# Designing a minibinder against a MOSC domain-containing protein

The target was a MOSC domain-containing protein from Actinomycetota.

Target sequence: MQVTRLSVTPIKGLALDHPQSIAVTATGPVGDRAFYLVDASDRLTSISKTGSLVGISAAWDDSGQLLTLSDAAGGVVISEQVSLGAPHVADFFGFRKAQGRVVEGPWAKVFSDIASQPLRLVKADEANGGRDVEPLTLLGSASLDELARQSGLDHVDGRRFRMLIEFDGAAPHEEDTWDGRLLTVGSAVIAGGGPVQRCAGTTRNPLTGEVDLRTLTLIGGYRGRQESIFGPGFNFGVYASTVTPGRISVGDTLVVGPASVGGV

Starting binder sequence: SLSLEEMERLLEAARQMLRELQEEFNTDDPDAFSNMDDALRRMEARYRQIEETEDGSPENQRLRRRFERAMQLFFMQYDHNQSGS

Predicted complex (target, then binder):
Amino acid sequence: MQVTRLSVTPIKGLALDHPQSIAVTATGPVGDRAFYLVDASDRLTSISKTGSLVGISAAWDDSGQLLTLSDAAGGVVISEQVSLGAPHVADFFGFRKAQGRVVEGPWAKVFSDIASQPLRLVKADEANGGRDVEPLTLLGSASLDELARQSGLDHVDGRRFRMLIEFDGAAPHEEDTWDGRLLTVGSAVIAGGGPVQRCAGTTRNPLTGEVDLRTLTLIGGYRGRQESIFGPGFNFGVYASTVTPGRISVGDTLVVGPASVGGV
Amino acid sequence: SLSLEEMERLLEAARQMLRELQEEFNTDDPDAFSNMDDALRRMEARYRQIEETEDGSPENQRLRRRFERAMQLFFMQYDHNQSGS
Repeated sequence: MQVTRLSVTPIKGLALDHPQSIAVTATGPVGDRAFYLVDASDRLTSISKTGSLVGISAAWDDSGQLLTLSDAAGGVVISEQVSLGAPHVADFFGFRKAQGRVVEGPWAKVFSDIASQPLRLVKADEANGGRDVEPLTLLGSASLDELARQSGLDHVDGRRFRMLIEFDGAAPHEEDTWDGRLLTVGSAVIAGGGPVQRCAGTTRNPLTGEVDLRTLTLIGGYRGRQESIFGPGFNFGVYASTVTPGRISVGDTLVVGPASVGGV
Repeated sequence: SLSLEEMERLLEAARQMLRELQEEFNTDDPDAFSNMDDALRRMEARYRQIEETEDGSPENQRLRRRFERAMQLFFMQYDHNQSGS
């Protein structure tokens, strides 16, 4: 099995970058999901719900503390050194908290103008603090090919699912069997985790932002509803966590360790 | 612990949050939000059951824990939808 694509973004929900190589730590890829957006009610917000932010990408230079936004044509929207301001807590009815610092300067105006709603940029206190559940995610090209085949489609673009590591050389949905198993990927060791439950964002084209596929219905049509940490739903791809930090590059071998017979 | 008034306020917020997501994504996939709808229906059912039980009873306390679990699940799904996955 071999890594075919890596997908990251410094700002939760923005357009993906596809580096040839990443450094993976205990909390995830360096610089990945280091920032997130909050709305006027100080809640974490999705920026992929409409076409307004779909083509906006970000690049983060940690050594220079430089954040650059680019439009879909590759034109620079803004490039400025990040200056951290007041502490911020995104708290929703006491059950969930995200902690960070408001990024000072033109960022709120830039994002608010693009999204046509009040938004502020927050840098997470924890590295990768904008991540969803686990530091890493995995999706096999055979799983994408099976979804395409079951749906009568020639192709399903894996970027639709926003997965960190795409790979080839596995059977369809083989990654579903890797929960609790160690994987060697480049110089990193990772542990396979539970299934990723899919949501409405997967109905949007990853390049145009337009709703163009009934992704949940198509997955459900051959996989049915399956259990996850989010309850029953439509699972596609898996989480993973870091065991030994290292580098992962496109073209690296992915090797699954022996199955645990006495499973603990 | 949550009062009945606080639970009702959470239910209204959850209904509004789901409505906002449905409008924003504007998807024609009939299964796009079925999981959140199911979690919300569980919250509503537990709320109605709690109203019918004696405050502080073992059954009331068990139903409150189930309401809180369904609420946590709904908001985890909301946050997950915000990631665009």

All structures and outcomes below were computed, and none was measured in an experiment.

1. Here Asp31→Leu + His80→Gly kept predicted binding about steady. In the loop after the binder's first helix, Asp31 had rested against the target's Leu216, Thr217 and Phe234 and hydrogen-bonded to Thr217. Leucine gave up the bond but kept the same neighbors, a largely nonpolar group that plausibly suited it. In the third helix, His80 had bonded to the target's Asp132 and the backbone of Gln197 and touched Phe230, whereas glycine only grazed Cys199. The changes may have offset each other, or neither may have mattered much. The starting design stayed in place.

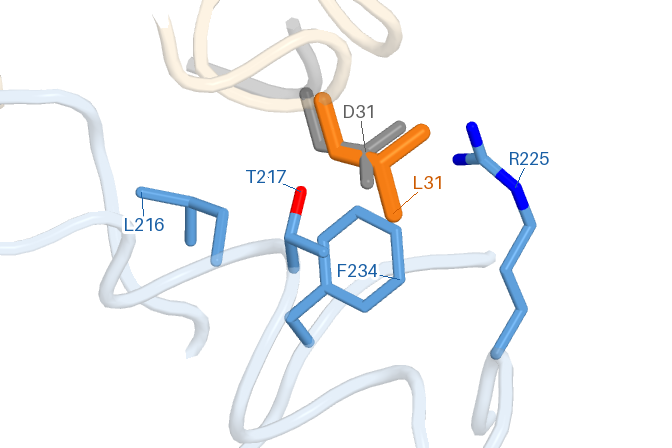
Asp31→Leu beside the target's Leu216, Thr217, Arg225 and Phe234, with the old side chain gray, the new one orange and the target's residues blue. Here and below, any dashes link polar atoms that lie close in one sampled model; only those that persist from model to model count as bonds in the text.

2. Once Phe75→Glu + Asn81→Gln was introduced, the design became a far weaker binder in the prediction. Both positions lay in the third helix. Phe75 had nestled against the target's Phe92 and Phe95, while Asn81 had touched Cys199 and bonded to the backbone of Ala200. The variant could not be placed on the target with confidence, so its contacts were unknown. A charge facing aromatic rings seemed the likelier problem, though the longer glutamine may also have fitted poorly. The pair was dropped.

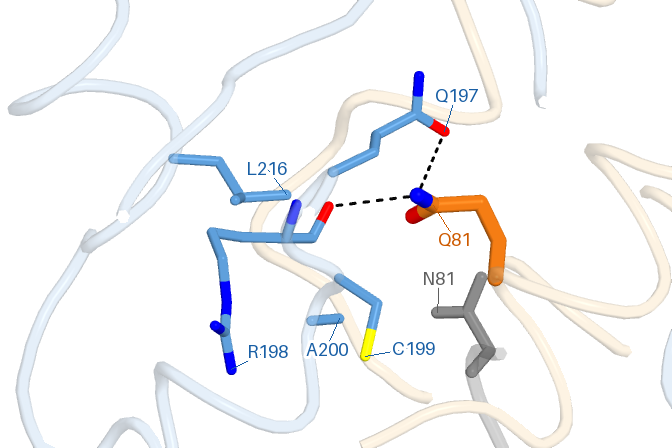
Asn81→Gln with the target's Gln197, Arg198, Cys199, Ala200 and Leu216.

3. The modelled grip of the Leu73→His + Asn81→Ser variant on the target tightened. Leu73, in the third helix, had simply leaned on the target's Phe230. Histidine kept that contact and added hydrogen bonds to Gln197 and the Phe230 backbone, as a ring with polar nitrogens can. Ser81 lost the asparagine's bond to Ala200 and only brushed the surface. Elsewhere, the binder's Arg42 reached the Phe230 backbone and its Glu24 paired with the target's Arg204. Histidine offered the more obvious explanation, but it was not tested alone. This became the best design so far.

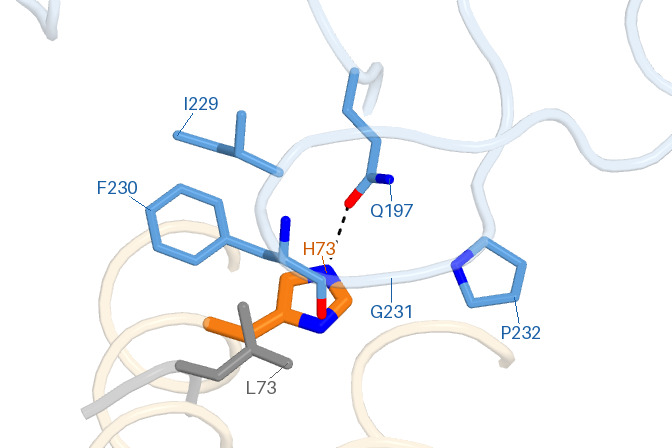
Leu73→His with the target's Gln197, Ile229, Phe230, Gly231 and Pro232.

4. My guess from the modelling was that Ser34→Arg + Asp38→Glu greatly weakened binding. Both second-helix positions faced the target's Arg225, which Ser34 had lightly touched and Asp38 had held in a salt bridge. No reliable binding arrangement emerged for the variant. Arginine at 34 would have brought a bulky positive group next to another, and glutamate at 38, though still acidic, may have been too long for the original pairing. Neither change was kept.

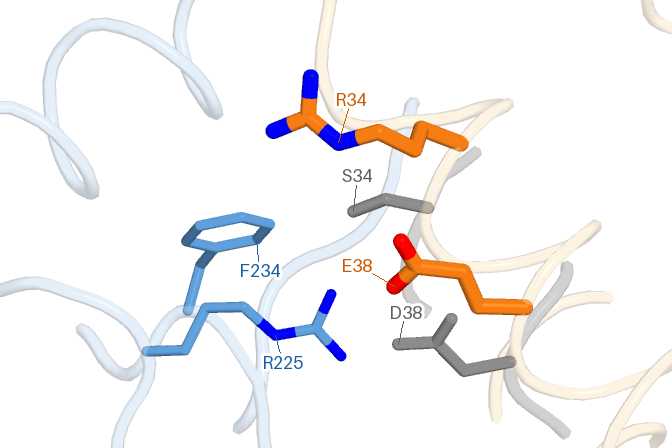
Ser34→Arg + Asp38→Glu, laid onto the earlier design's pose, with the target's Arg225 and Phe234.

5. The status of Phe33→Met + Gln82→Glu was a predicted affinity far below that of the best design so far. Phe33, in the second helix, had covered the target's Ala200, and Gln82, late in the third, had hydrogen-bonded to Ser46. The prediction settled on no convincing complex. Methionine replaced a rigid ring with a flexible chain, and glutamate replaced an amide with a charged group that cannot donate a hydrogen bond. Either could have been responsible, and both were discarded.

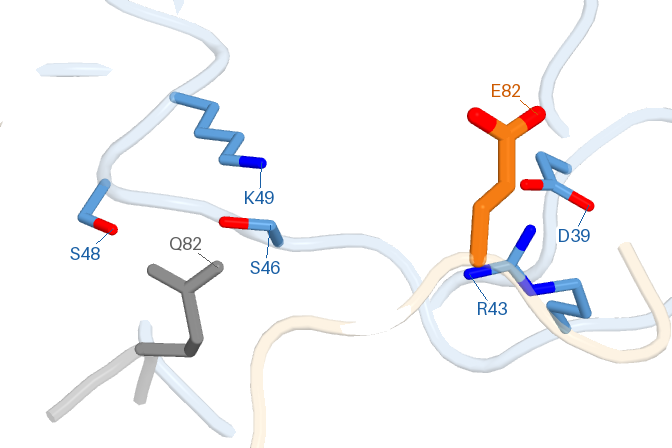
Gln82→Glu, laid onto the earlier design's pose, with the target's Asp39, Arg43, Ser46, Ser48 and Lys49.

6. Here Glu24→Lys + Asn35→Ser lowered predicted binding. Near the end of the first helix, Glu24 had bonded to the target's Ser48 and formed a salt bridge with Arg204. Lysine lost both and merely lay against the target's Lys49, a positive side chain in an already positive neighborhood. In the second helix, Asn35 had bonded to the target's Arg225 and touched Phe234, which serine only skimmed. The charge reversal was a plausible cause, though the smaller residue at 35 may have contributed. The variant was set aside.

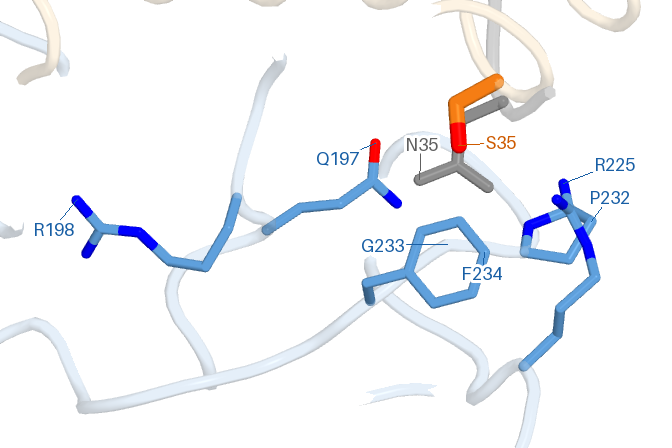
Asn35→Ser with the target's Gln197, Arg198, Arg225, Pro232, Gly233 and Phe234.

7. Once His73→Asn + Asp79→Val was introduced, the design was expected to be a weaker binder. Asparagine at 73 made neither of the histidine's bonds, to the target's Gln197 and Phe230 backbone, and hardly reached Phe230 at all. Polarity without the ring's reach was apparently not enough. Further along the third helix, valine at 79 met the target's Phe92 and Arg96 but gave up the aspartate's salt bridge with Lys12. The new contacts seemed not to repay the lost polar ones, so His73 and Asp79 stayed.

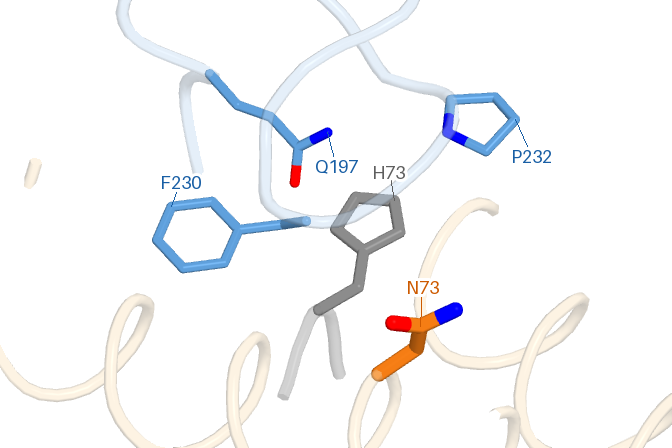
His73→Asn with the target's Gln197, Phe230 and Pro232.

8. The computed grip of the Asp37→Glu + Gln72→Met variant loosened sharply. Asp37, in the second helix, had made no lasting contact with the target, and Gln72, in the third, had rested on the target's Phe95. The variant yielded no trustworthy docked structure. The earlier contacts did not explain this, since one change was conservative and the other offered a nonpolar side chain to an aromatic ring. Both were left behind.

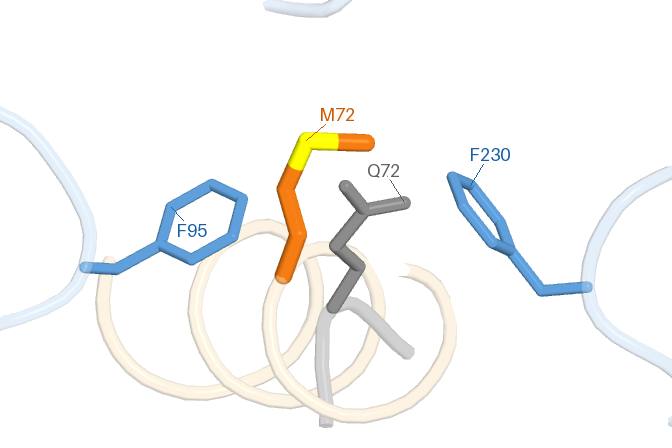
Gln72→Met, laid onto the earlier design's pose, with the target's Phe95 and Phe230.

9. My guess, going by the prediction, was that Asn35→Tyr + His80→Trp weakened binding severely. Tyrosine spread across the target's Cys199, Leu216 and Phe234 but lost the hydrogen bond to Arg225. Tryptophan reached the target's Val133 and Phe230 but no longer bonded to Asp132. The binder's Arg42 also lost its hold on the Phe230 backbone. The large rings may have crowded the interface, and touching more of the target brought no predicted benefit. The pair was not retained.

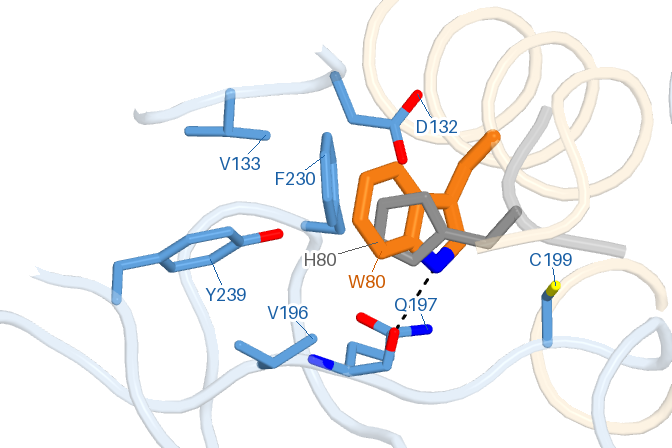
His80→Trp with the target's Asp132, Val133, Val196, Gln197, Cys199, Phe230 and Tyr239.

10. The status of Asp31→Leu + Asn35→Thr was an improved predicted affinity over the best design so far. Leu31 again lay against the target's Leu216, Thr217 and Phe234 without the aspartate's hydrogen bond. Thr35 gave up the bond to Arg225 and sat lightly beside Pro232, Gly233 and Phe234. Farther away, the binder's Leu10 and Met17 gained contact with the target's Phe95. Less polar side chains may have suited the surface around Phe234, but the contacts gave no clear reason. Leu31 had also appeared in the neutral first variant, with a different partner and background, so neither change could take sole credit. Both were carried forward in the new best design so far.

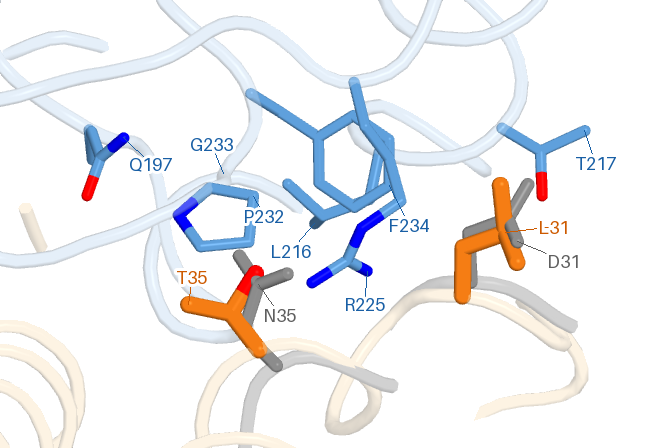
Asp31→Leu + Asn35→Thr with the target's Gln197, Leu216, Thr217, Arg225, Pro232, Gly233 and Phe234.

11. Here Phe74→Pro + Gly84→Tyr lowered predicted binding drastically. Phe74 had leaned on the target's Phe95 from the middle of the third helix, and Gly84, in the tail, had just skirted Arg160, Arg162, Gly201 and Thr202. How the variant sat on the target could not be resolved. Proline removed an aromatic contact and, lacking a backbone NH, probably disturbed the helix carrying much of the interface. Tyrosine may also have lacked room. Neither was adopted.

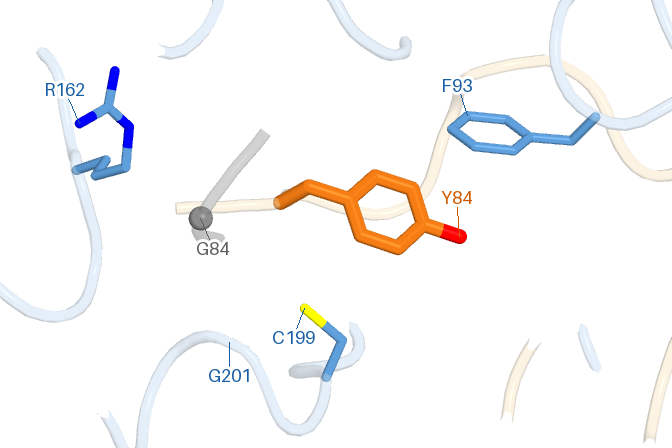
Gly84→Tyr with the target's Phe93, Arg162, Cys199 and Gly201.

12. Once Gln77→Met + Ser85→Asp was introduced, the design was predicted to be neither a tighter nor a weaker binder. Methionine in the third helix stayed against the target's Cys199 and touched Gln197, but could not make the glutamine's hydrogen bonds to the backbone of Gln197 and Arg198. At the binder's very end, aspartate turned a glancing contact into salt bridges with the target's Lys12, Arg33 and Arg162. That gain may have balanced the loss, or charge pairs on a mobile tail may have been worth little. The best design so far was unchanged.

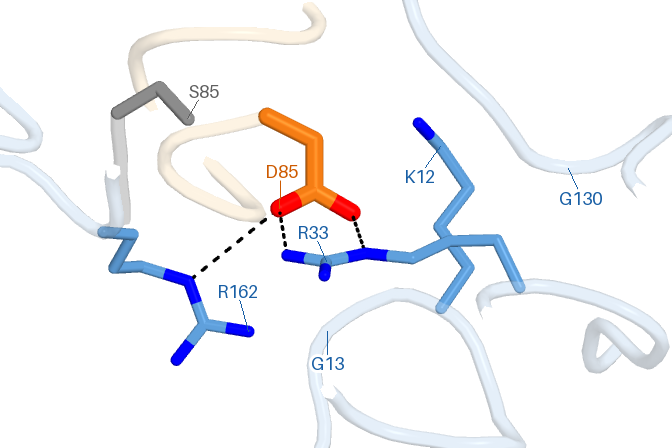
Ser85→Asp, with the old binder laid onto the new pose, beside the target's Lys12, Gly13, Arg33, Gly130 and Arg162.

13. The modelled grip of the Leu10→Ile + His80→Gly variant neither tightened nor loosened appreciably. In the first helix, Leu10 had touched the target's Gly94 and Phe95, and isoleucine met Phe93 instead, staying on the same aromatic patch. Glycine at 80 again lost the bond to the target's Asp132, while the binder's Ser81 and Gln82 picked up bonds to the backbone of Ala200 and Leu44, respectively. As in the first variant, the histidine appeared dispensable, perhaps because other contacts compensated. The changes were not carried forward.

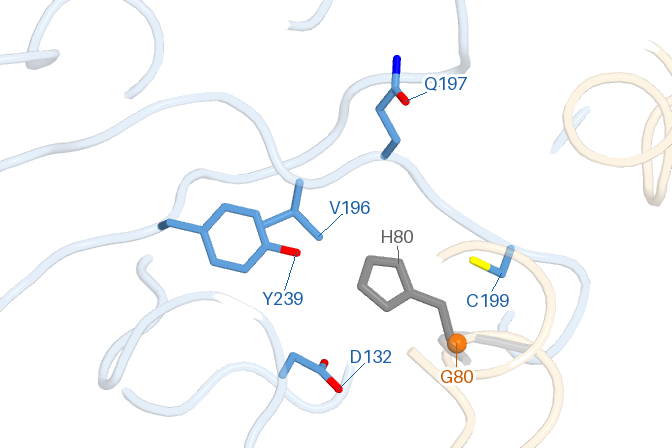
His80→Gly with the target's Asp132, Val196, Gln197, Cys199 and Tyr239.

14. My guess from the computed result was that Phe25→His + Thr35→Gly weakened binding considerably. At the end of the first helix, Phe25 had covered the target's Ala200, Gly201 and Arg204. Histidine gained a hydrogen bond to Arg204 but lost Gly201, and Gly35 made no lasting target contact. The binder's Gln77 also let go of the target's backbone at Gln197 and Arg198. A more polar ring may have suited this spot less well, and glycine may have loosened the second helix. This variant was dropped.

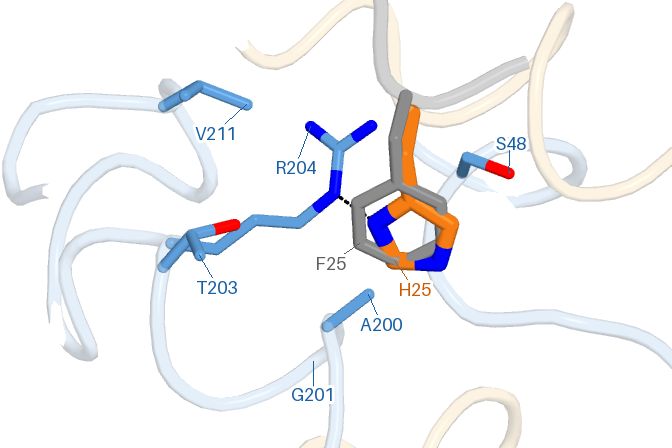
Phe25→His with the target's Ser48, Ala200, Gly201, Thr203, Arg204 and Val211.

The best design overall was the tenth variant, which differed from the start by Asp31→Leu + Asn35→Thr + Leu73→His + Asn81→Ser. It was predicted to bind far better than the starting design, with a confidently modelled interface.

Final sequence: SLSLEEMERLLEAARQMLRELQEEFNTDDPLAFSTMDDALRRMEARYRQIEETEDGSPENQRLRRRFERAMQHFFMQYDHSQSGS

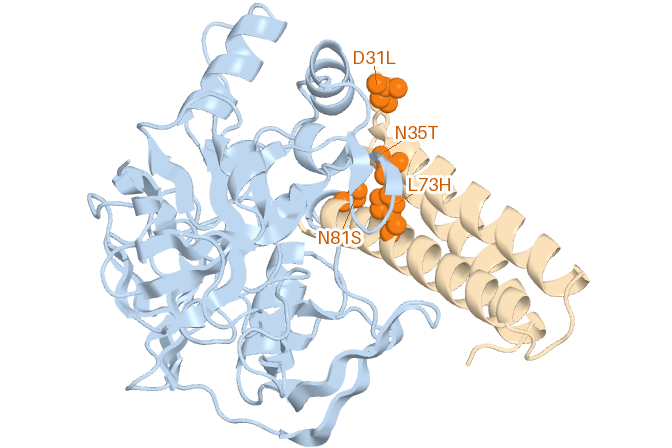
The whole final complex, with the target pale blue, the binder pale orange and the side chains that differ from the start as orange spheres.

Because the changes came in pairs, the lessons for single positions remained inferences. The predictions favored nonpolar cover for the target's Phe92, Phe93 and Phe95, supplied by the binder's Leu10, Met17, Phe74 and Phe75, and phenylalanines at 25 and 33 over the target's Ala200. They favored histidine at binder position 73, where it could both touch Phe230 and form hydrogen bonds, and leucine at 31 together with threonine at 35 near the target's Phe234.

Around these, the favored design matched acids to the target's positive charges, with Asp38 on Arg225, Asp79 on Lys12 and Glu24 beside Lys49. The binder's Asp28 and Asp29, never varied, held the target's stretch from Arg214 to Thr217. Binder positions 10, 77, 80 and 85 tolerated the paired changes that left predicted binding level. The predictions argued against variants with positive charge at 24 or 34, an acid at 75 or 82, proline at 74, or large rings at both 35 and 80.